# Fitting a nanobody to a Rhodococcus ASCH domain

How do you grip a surface that mixes flexible charged side chains with aromatic rings and exposed backbone? Each polar group that gives up water needs a new partner, and each nonpolar patch needs a matching shape. That was the problem posed by our target, an ASCH domain-containing protein from Rhodococcus.

The target sequence: MIIEVTEKIVRVRESDDLKRLHAEFSAVPPSAVAANVLVTSGLASAVEGDHILVSASALRELAGQSATTQDWSDSYQKMIDYAAGKGWYNPAADTIRVHIEVATTHHSE

The starting nanobody: QVQLVQSGGGLVQAGGSLRLSCAASVRLDDDYVVGWYRQAPGKQRELVADILSDDDIDYADSGKGRFTISRDNAKNTVYLQMNRLKPEDTAVYYCHAANRFRGTESAWGQGTQVTVSS

The predicted pose of the binder on its target:
């Protein structure tokens, strides 16, 4: 699962791949415009160094719109449980720490 | 940096079996997804199977019911057991390991040829 943040939109790619999760920006650190697009979308509250704090409920809703696998919701919860075991999930805020990476050119697969 | 070394493969008659091995230079625990991919001549590289844990395994339809992926964390090795091989399974097989939450921490194995004769 890849959270793609541009200077115009936020979208989720590979919503059916719940084994992996990261965020992609065109540059790291993100531009002020891209960071504002992310915050305005309601998916995350801020950019914090090399990660974002993503609402687990907002991500479930957004990624779930393009999900095609049976049992997707259970698999999503397993991904959150993994993040919790690593200390990357804040249950009080319902947020996941998601690493920021520079977007690669074209995923043909 | 993760380095992957593949072993196994070769020539086998249709209906035969092969076991592919993929050994990692570092410990690959629950932080990595390990998969097997294949590429036949003139085709795109396709997923065959991937494994996160014994409870989180996915198979492509082409090998479902015939192929078994498994992981030995003590040996840092992932296996693909291929049974009832068909000529259509002829390809170069690649293992791939990716960190779950750091997508740039990934590596490919060198590839191994599997040839299934009729």
């Amino acid at each position: 699962m890849i959270i793609e943040v541009t200077e115009k939109i936020v979208r989720v790619r590979e919503s059916d791949d719940l084994k992996r999760l990261h965020a992609e920006f065109s540059a790291v650190p993100p531009s002020a415009v891209a960071a504002n697009v992310l915050v305005t979308s309601g998916l995350a509250s801020a950019v914090e160094g090399d990660h974002i704090l993503v609402s687990a409920s907002a991500l479930r809703e957004l990624a779930g719109q393009s999900a095609t696998t049976q049992d997707w919701s259970d698999s999503y919860q397993k991904m959150i449980d993994y993040a919790a075991g690593k200390g990357w999930y804040n249950p009080a805020a319902d947020t996941i720490r998601v690493h920021i990476e520079v977007a690669t050119t074209h995923h043909s697969e | 940096q993760v380095q992957l070394v593949q072993s196994g493969g070769g020539l086998v008659q249709a209906g035969g079996s092969l076991r592919l091995s993929c050994a990692a230079s570092v410990r690959l625990d629950d932080d990595y997804v390990v998969g097997w991919y294949r590429q036949a001549p003139g085709k795109q590289r396709e997923l065959v199977a991937d494994i996160l844990s014994d409870d989180d395994i996915d198979y492509a339809d082409s090998g479902k019911g015939r192929f078994t992926i498994s992981r030995d964390n003590a040996k840092n090795t992932v296996y693909l057991q291929m049974n009832r091989l068909k000529p259509e399974d002829t390809a170069v097989y690649y293992c791939h390991a990716a960190n779950r939450f750091r997508g740039t921490e990934s590596a490919w194995g060198q590839g191994t040829q599997v040839t299934v004769s009729s």

Numbering runs sequentially along each chain, without an antibody scheme. All the structures and binding effects came from computation, and none was measured.

## D55T and R100L

The D55T and R100L mutant, modelled with the target, was seemingly a weaker binder than the start. The binder's Asp55, in CDR2, had no steady contact. Its Arg100, in CDR3, had hydrogen-bonded to the backbone of target Leu18 and Lys19, packed against Lys19 and Tyr82, and paired backbones with Leu21. Losing arginine was the likelier cause, but the mutant had no reliable pose and the mutations came together.

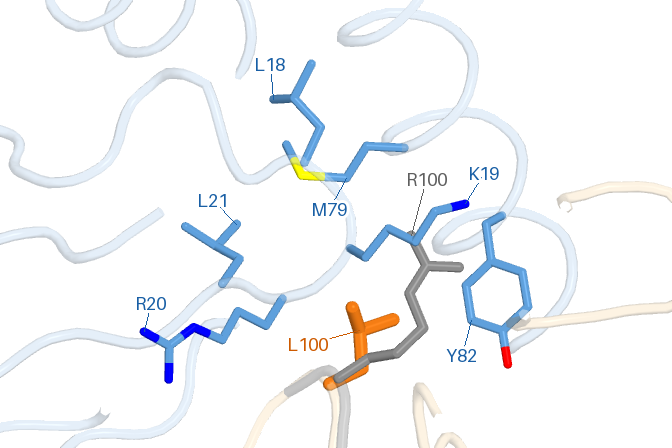
R100L near target Leu18, Lys19 and Tyr82, with the old side chain gray, the new one orange and target residues blue. In every panel, a dashed line is a polar contact in that particular model; the discussion ignores those that don't recur across predictions.

## R100K

The R100K mutant's predicted affinity sank below the running best, and its placement was uncertain. Lysine kept the charge but lacked arginine's flat, branched guanidinium group. I infer that charge alone could not replace those hydrogen bonds to the target backbone.

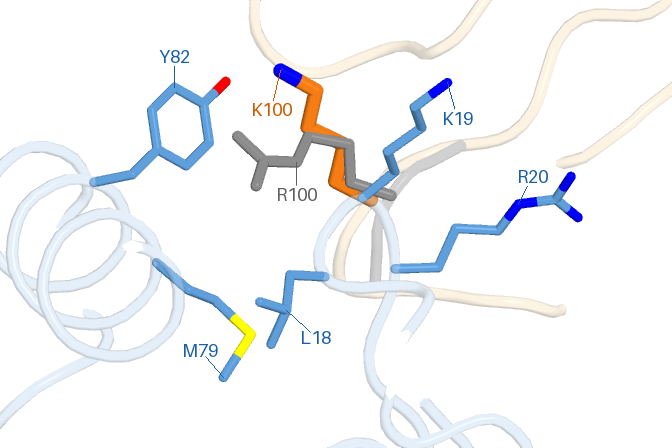
R100K beside target Leu18, Lys19 and Tyr82.

## F101L

When F101L was introduced, predicted binding weakened. This CDR3 phenylalanine had nestled among target Leu21, Met79, Tyr82, Ala83 and Trp88. Leucine is also hydrophobic, but perhaps filled the pocket less well; no dependable pose emerged to confirm it.

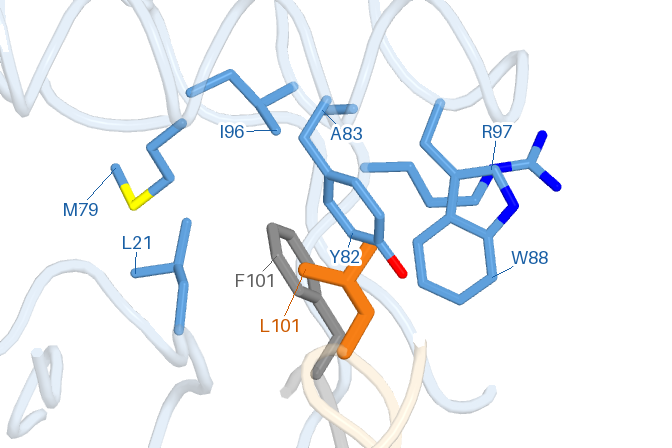
F101L among target Leu21, Met79, Tyr82 and Trp88.

## V34L

Edited by V34L, the nanobody was predicted to bind more strongly, and this became the running best. Neither side chain at this CDR1 position steadily touched the target. Elsewhere, binder Asp50 gained a salt bridge to target Arg20. Yet binder Asp56 lost its bridge to target Lys19, binder Arg102 lost its hydrogen bond to target His99, and binder Asp58 approached the like-charged target Asp17. These mixed changes did not readily explain the gain.

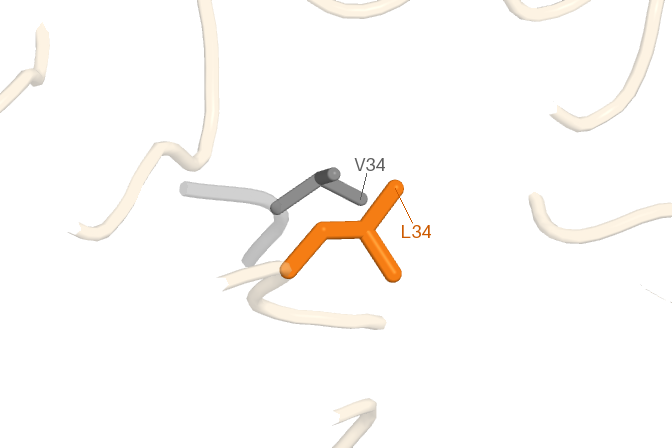
V34L, with no target residue close enough to draw.

## R100Y

Next came R100Y, and modelled binding was greatly diminished. No convincing complex formed. Tyrosine's rigid, neutral ring presumably could not reproduce arginine's hydrogen bonds to the backbone of target Leu18 and Lys19.

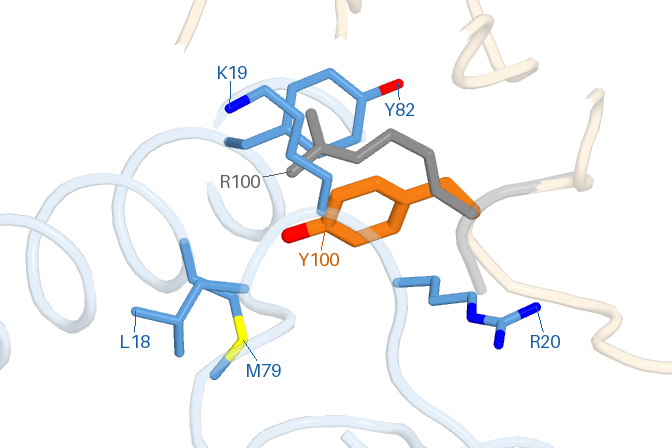
R100Y beside target Leu18, Lys19 and Tyr82.

## F101I

The F101I mutant, modelled in complex, seemed a far weaker binder and could not be placed reliably. Like leucine, isoleucine removed the ring that had lain against target Tyr82 and Trp88. Together, the two mutants suggested that this pocket needed phenylalanine's size and flatness as well as its hydrophobicity.

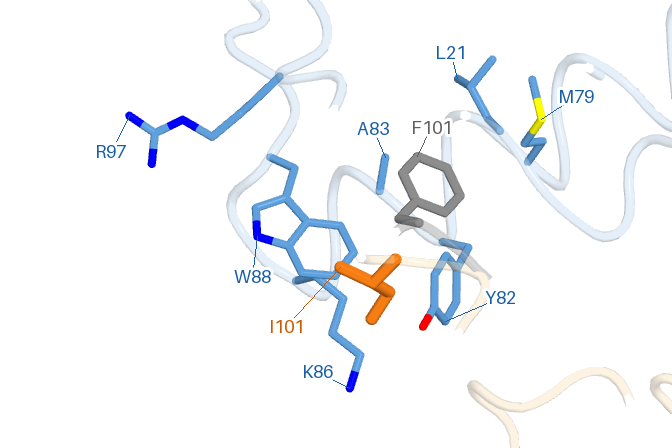
F101I laid onto the earlier design's pose, near target Met79, Tyr82 and Trp88.

## L52Q and D56Q

With L52Q and D56Q, computed affinity fell far below the running best. Both original CDR2 residues had rested against target Lys19, whose hydrocarbon stem suits a neighbor such as leucine. Polar glutamine may have spoiled that fit, although the pose was unresolved and neither mutation was tested alone.

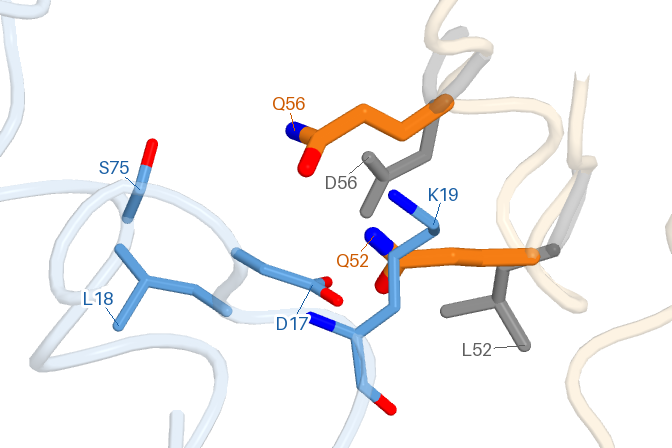
L52Q and D56Q laid onto the earlier design's pose, near target Asp17 and Lys19.

## I51Y and L52P

When I51Y and L52P were introduced, predicted binding weakened sharply, leaving no trustworthy pose. Binder Ile51 had only grazed target Lys19, while its neighbor Leu52 had packed against that lysine. Proline could have distorted CDR2, or tyrosine could have crowded it.

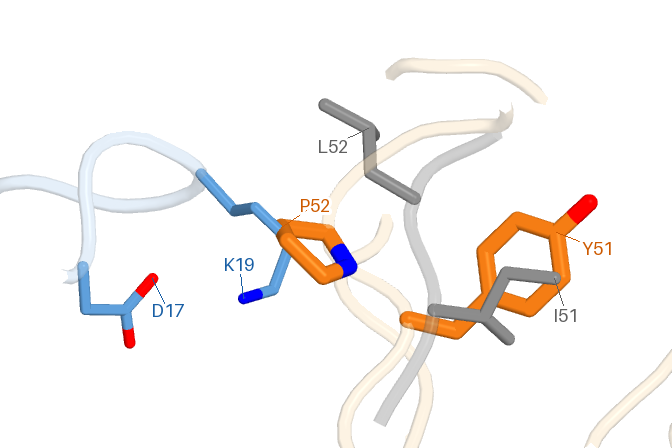
I51Y and L52P laid onto the earlier design's pose, near target Asp17 and Lys19.

## V33Y and R102N

Carrying V33Y and R102N, the nanobody was expected to bind much less strongly. Its Val33, in CDR1, had touched target Lys19 and Arg20. Its Arg102, in CDR3, had leaned on target His99 and formed a salt bridge with the target's own Asp50. Tyrosine added bulk, while asparagine lost reach and charge. Either might explain why the model never settled.

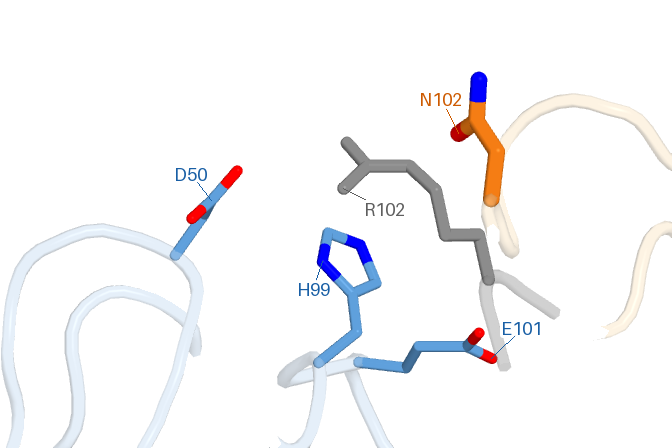
R102N laid onto the earlier design's pose, near target Asp50, His99 and Glu101.

## T104K and E105R

Then came T104K and E105R in CDR3. Predicted binding was enhanced, and both joined V34L in the running best. Binder Lys104 kept threonine's backbone hydrogen bond and packing with target Glu101, while position 105 made no steady contact before or after. Binder Asp56 regained its bridge to target Lys19, and binder Asp58 was no longer close to target Asp17. Extra positive charge near the target's Glu101 plausibly helped, but neither mutation could be credited alone.

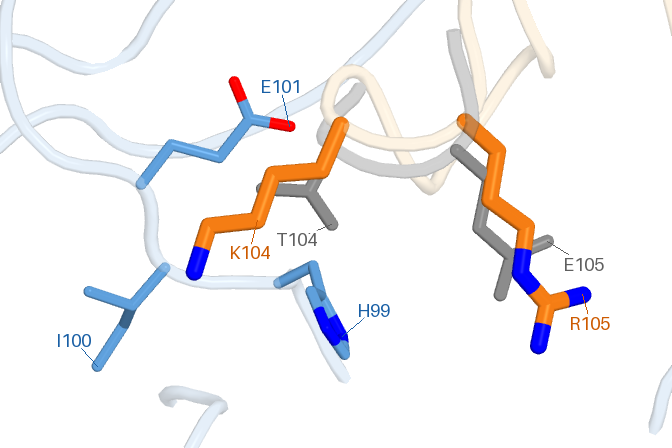
T104K and E105R near target His99, Ile100 and Glu101.

## D58W

The modelled D58W mutant was seemingly no different as a binder, so it was not kept. In CDR2, a salt bridge to target Lys19 gave way to a glancing touch. That bridge appeared dispensable, perhaps because binder Asp50 and Asp56 also paired with the lysine.

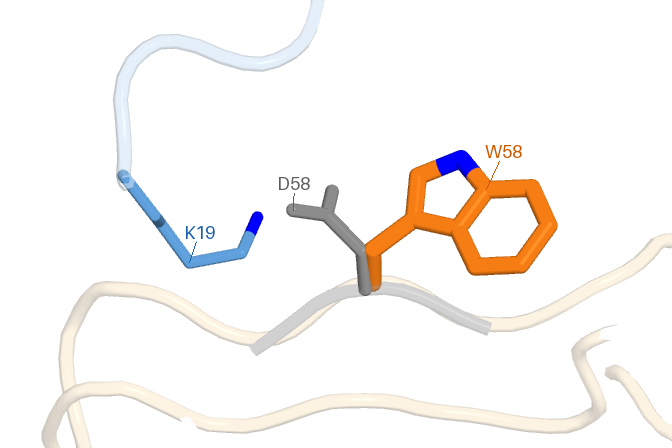
D58W beside target Lys19.

## R100D

The R100D mutant's predicted affinity dropped far below the running best, with no credible pose. Short, negative aspartate could hardly donate arginine's hydrogen bond to the target Lys19 backbone or match its packing against target Tyr82. Like the earlier replacements, it pointed to a specific need for arginine.

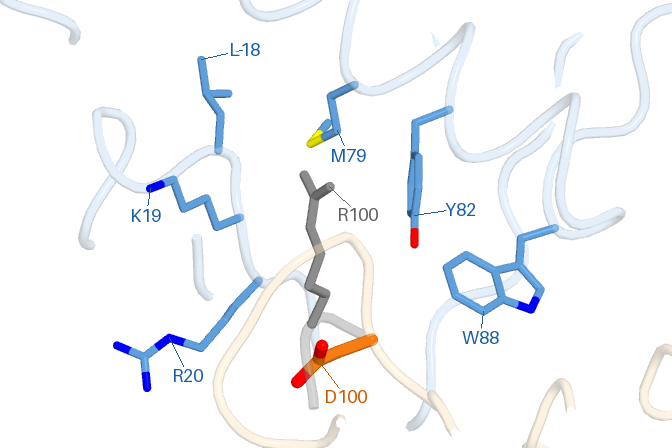
R100D near target Leu18, Lys19 and Tyr82.

## V33W and D56E

When V33W and D56E were introduced, computed binding weakened greatly. Binder Trp33 packed against target Lys19 and hydrogen-bonded to its backbone, but lost valine's contact with target Arg20. Binder Glu56 no longer held the lysine at all.

The changes spread: binder Leu52 moved from target Lys19 to Tyr82, binder Asp50 lost its bridge to target Arg20, and binder Phe101 lost target Leu21. The bulky indole may have displaced the interface, though the glutamate could have contributed. New contacts evidently did not repay those lost.

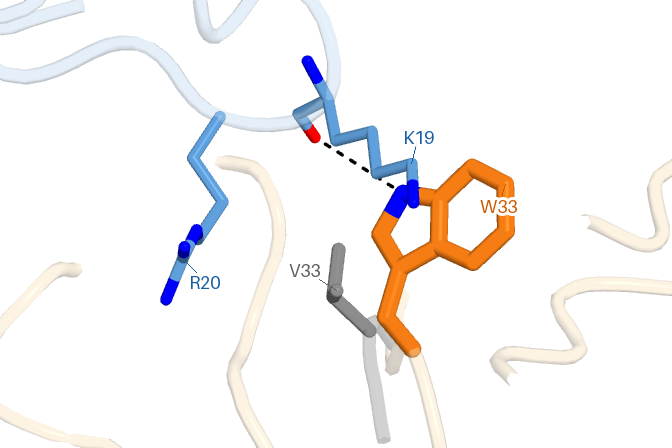
V33W beside target Lys19 and Arg20.

## R102F

Edited by R102F, the nanobody was predicted to bind far less strongly and had no well-defined placement. Arginine had lain against target His99, near acidic target residues. A rigid, uncharged ring probably suited that polar neighborhood poorly.

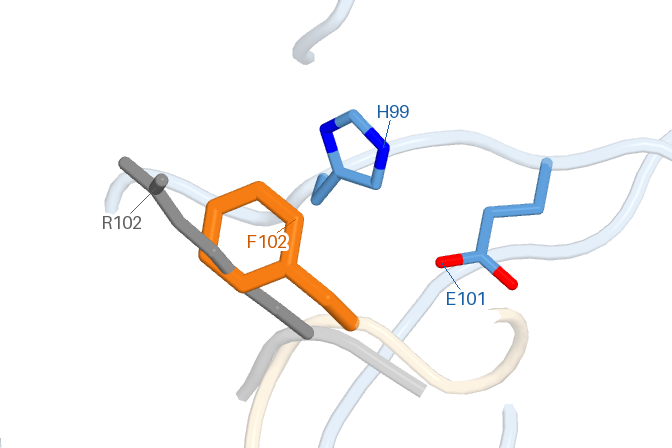
R102F near target His99 and Glu101.

## L52F

Next was L52F, which severely diminished modelled binding. Leucine's packing against target Lys19 gave way to an uncertain pose. Since phenylalanine is also hydrophobic, size or shape was the likely difficulty.

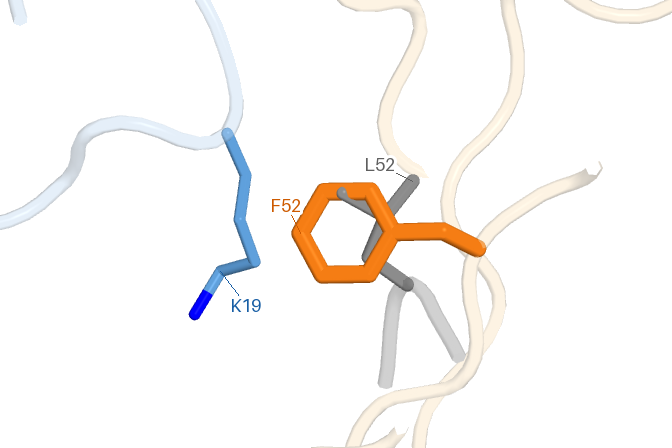
L52F beside target Lys19.

## S53D

The S53D mutant, modelled with the target, was seemingly a stronger binder and became the running best. This CDR2 serine had made no steady contact, and aspartate only brushed target Lys78. However, binder Asp56 switched its salt bridge from target Lys19 to Lys78. A more acidic loop may have favored this second lysine, even though binder Asp50 lost packing against target Lys19 and binder Asp58 again neared target Asp17.

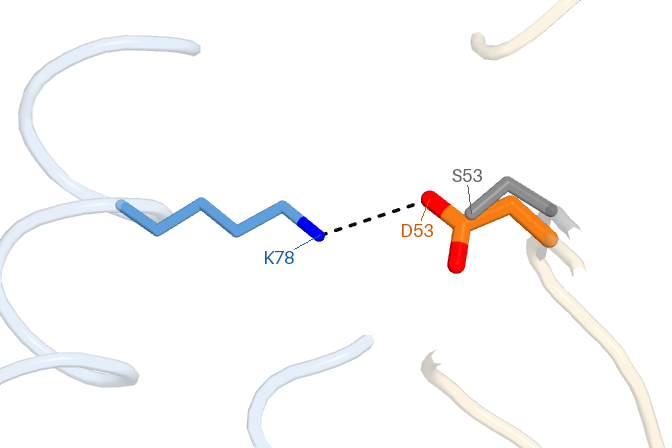
S53D beside target Lys78.

## V34L, S53D, T104K and E105R together

The best design overall carried these four mutations. It was predicted to bind far better than the start, with moderate confidence in its interface.

Its sequence: QVQLVQSGGGLVQAGGSLRLSCAASVRLDDDYVLGWYRQAPGKQRELVADILDDDDIDYADSGKGRFTISRDNAKNTVYLQMNRLKPEDTAVYYCHAANRFRGKRSAWGQGTQVTVSS

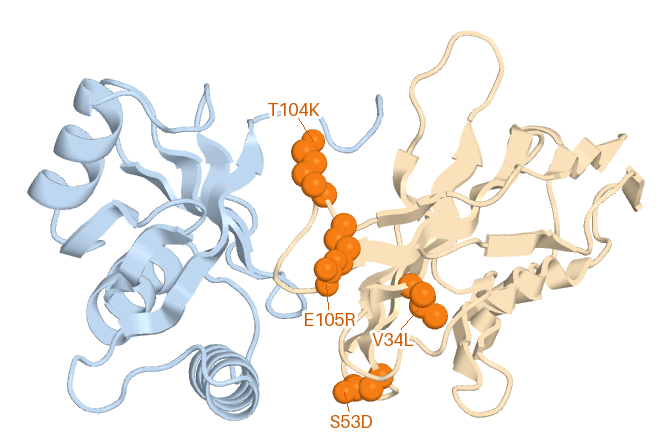
The final complex, with the target pale blue, the binder pale orange and side chains that differ from the start as orange spheres.

So what did this target want? In CDR3, the predictions favored arginine at 100 to hydrogen-bond with the target backbone, phenylalanine at 101 to fill the hydrophobic pocket, and arginine at 102 against target His99. Around target Lys19 and Arg20, they favored the binder's modest aliphatic Val33 and Leu52, with acidic partners nearby, of which Asp58 was replaceable.

The predicted gains lay at the margins: leucine at binder position 34, aspartate at 53 near target Lys78, and a basic pair at 104 and 105 near target Glu101. The models argued against replacing either CDR3 arginine at 100 or 102, trading the ring at 101 for an aliphatic chain, or enlarging 52 and probably 33. They favored preserving that central fit and tuning the charge around it.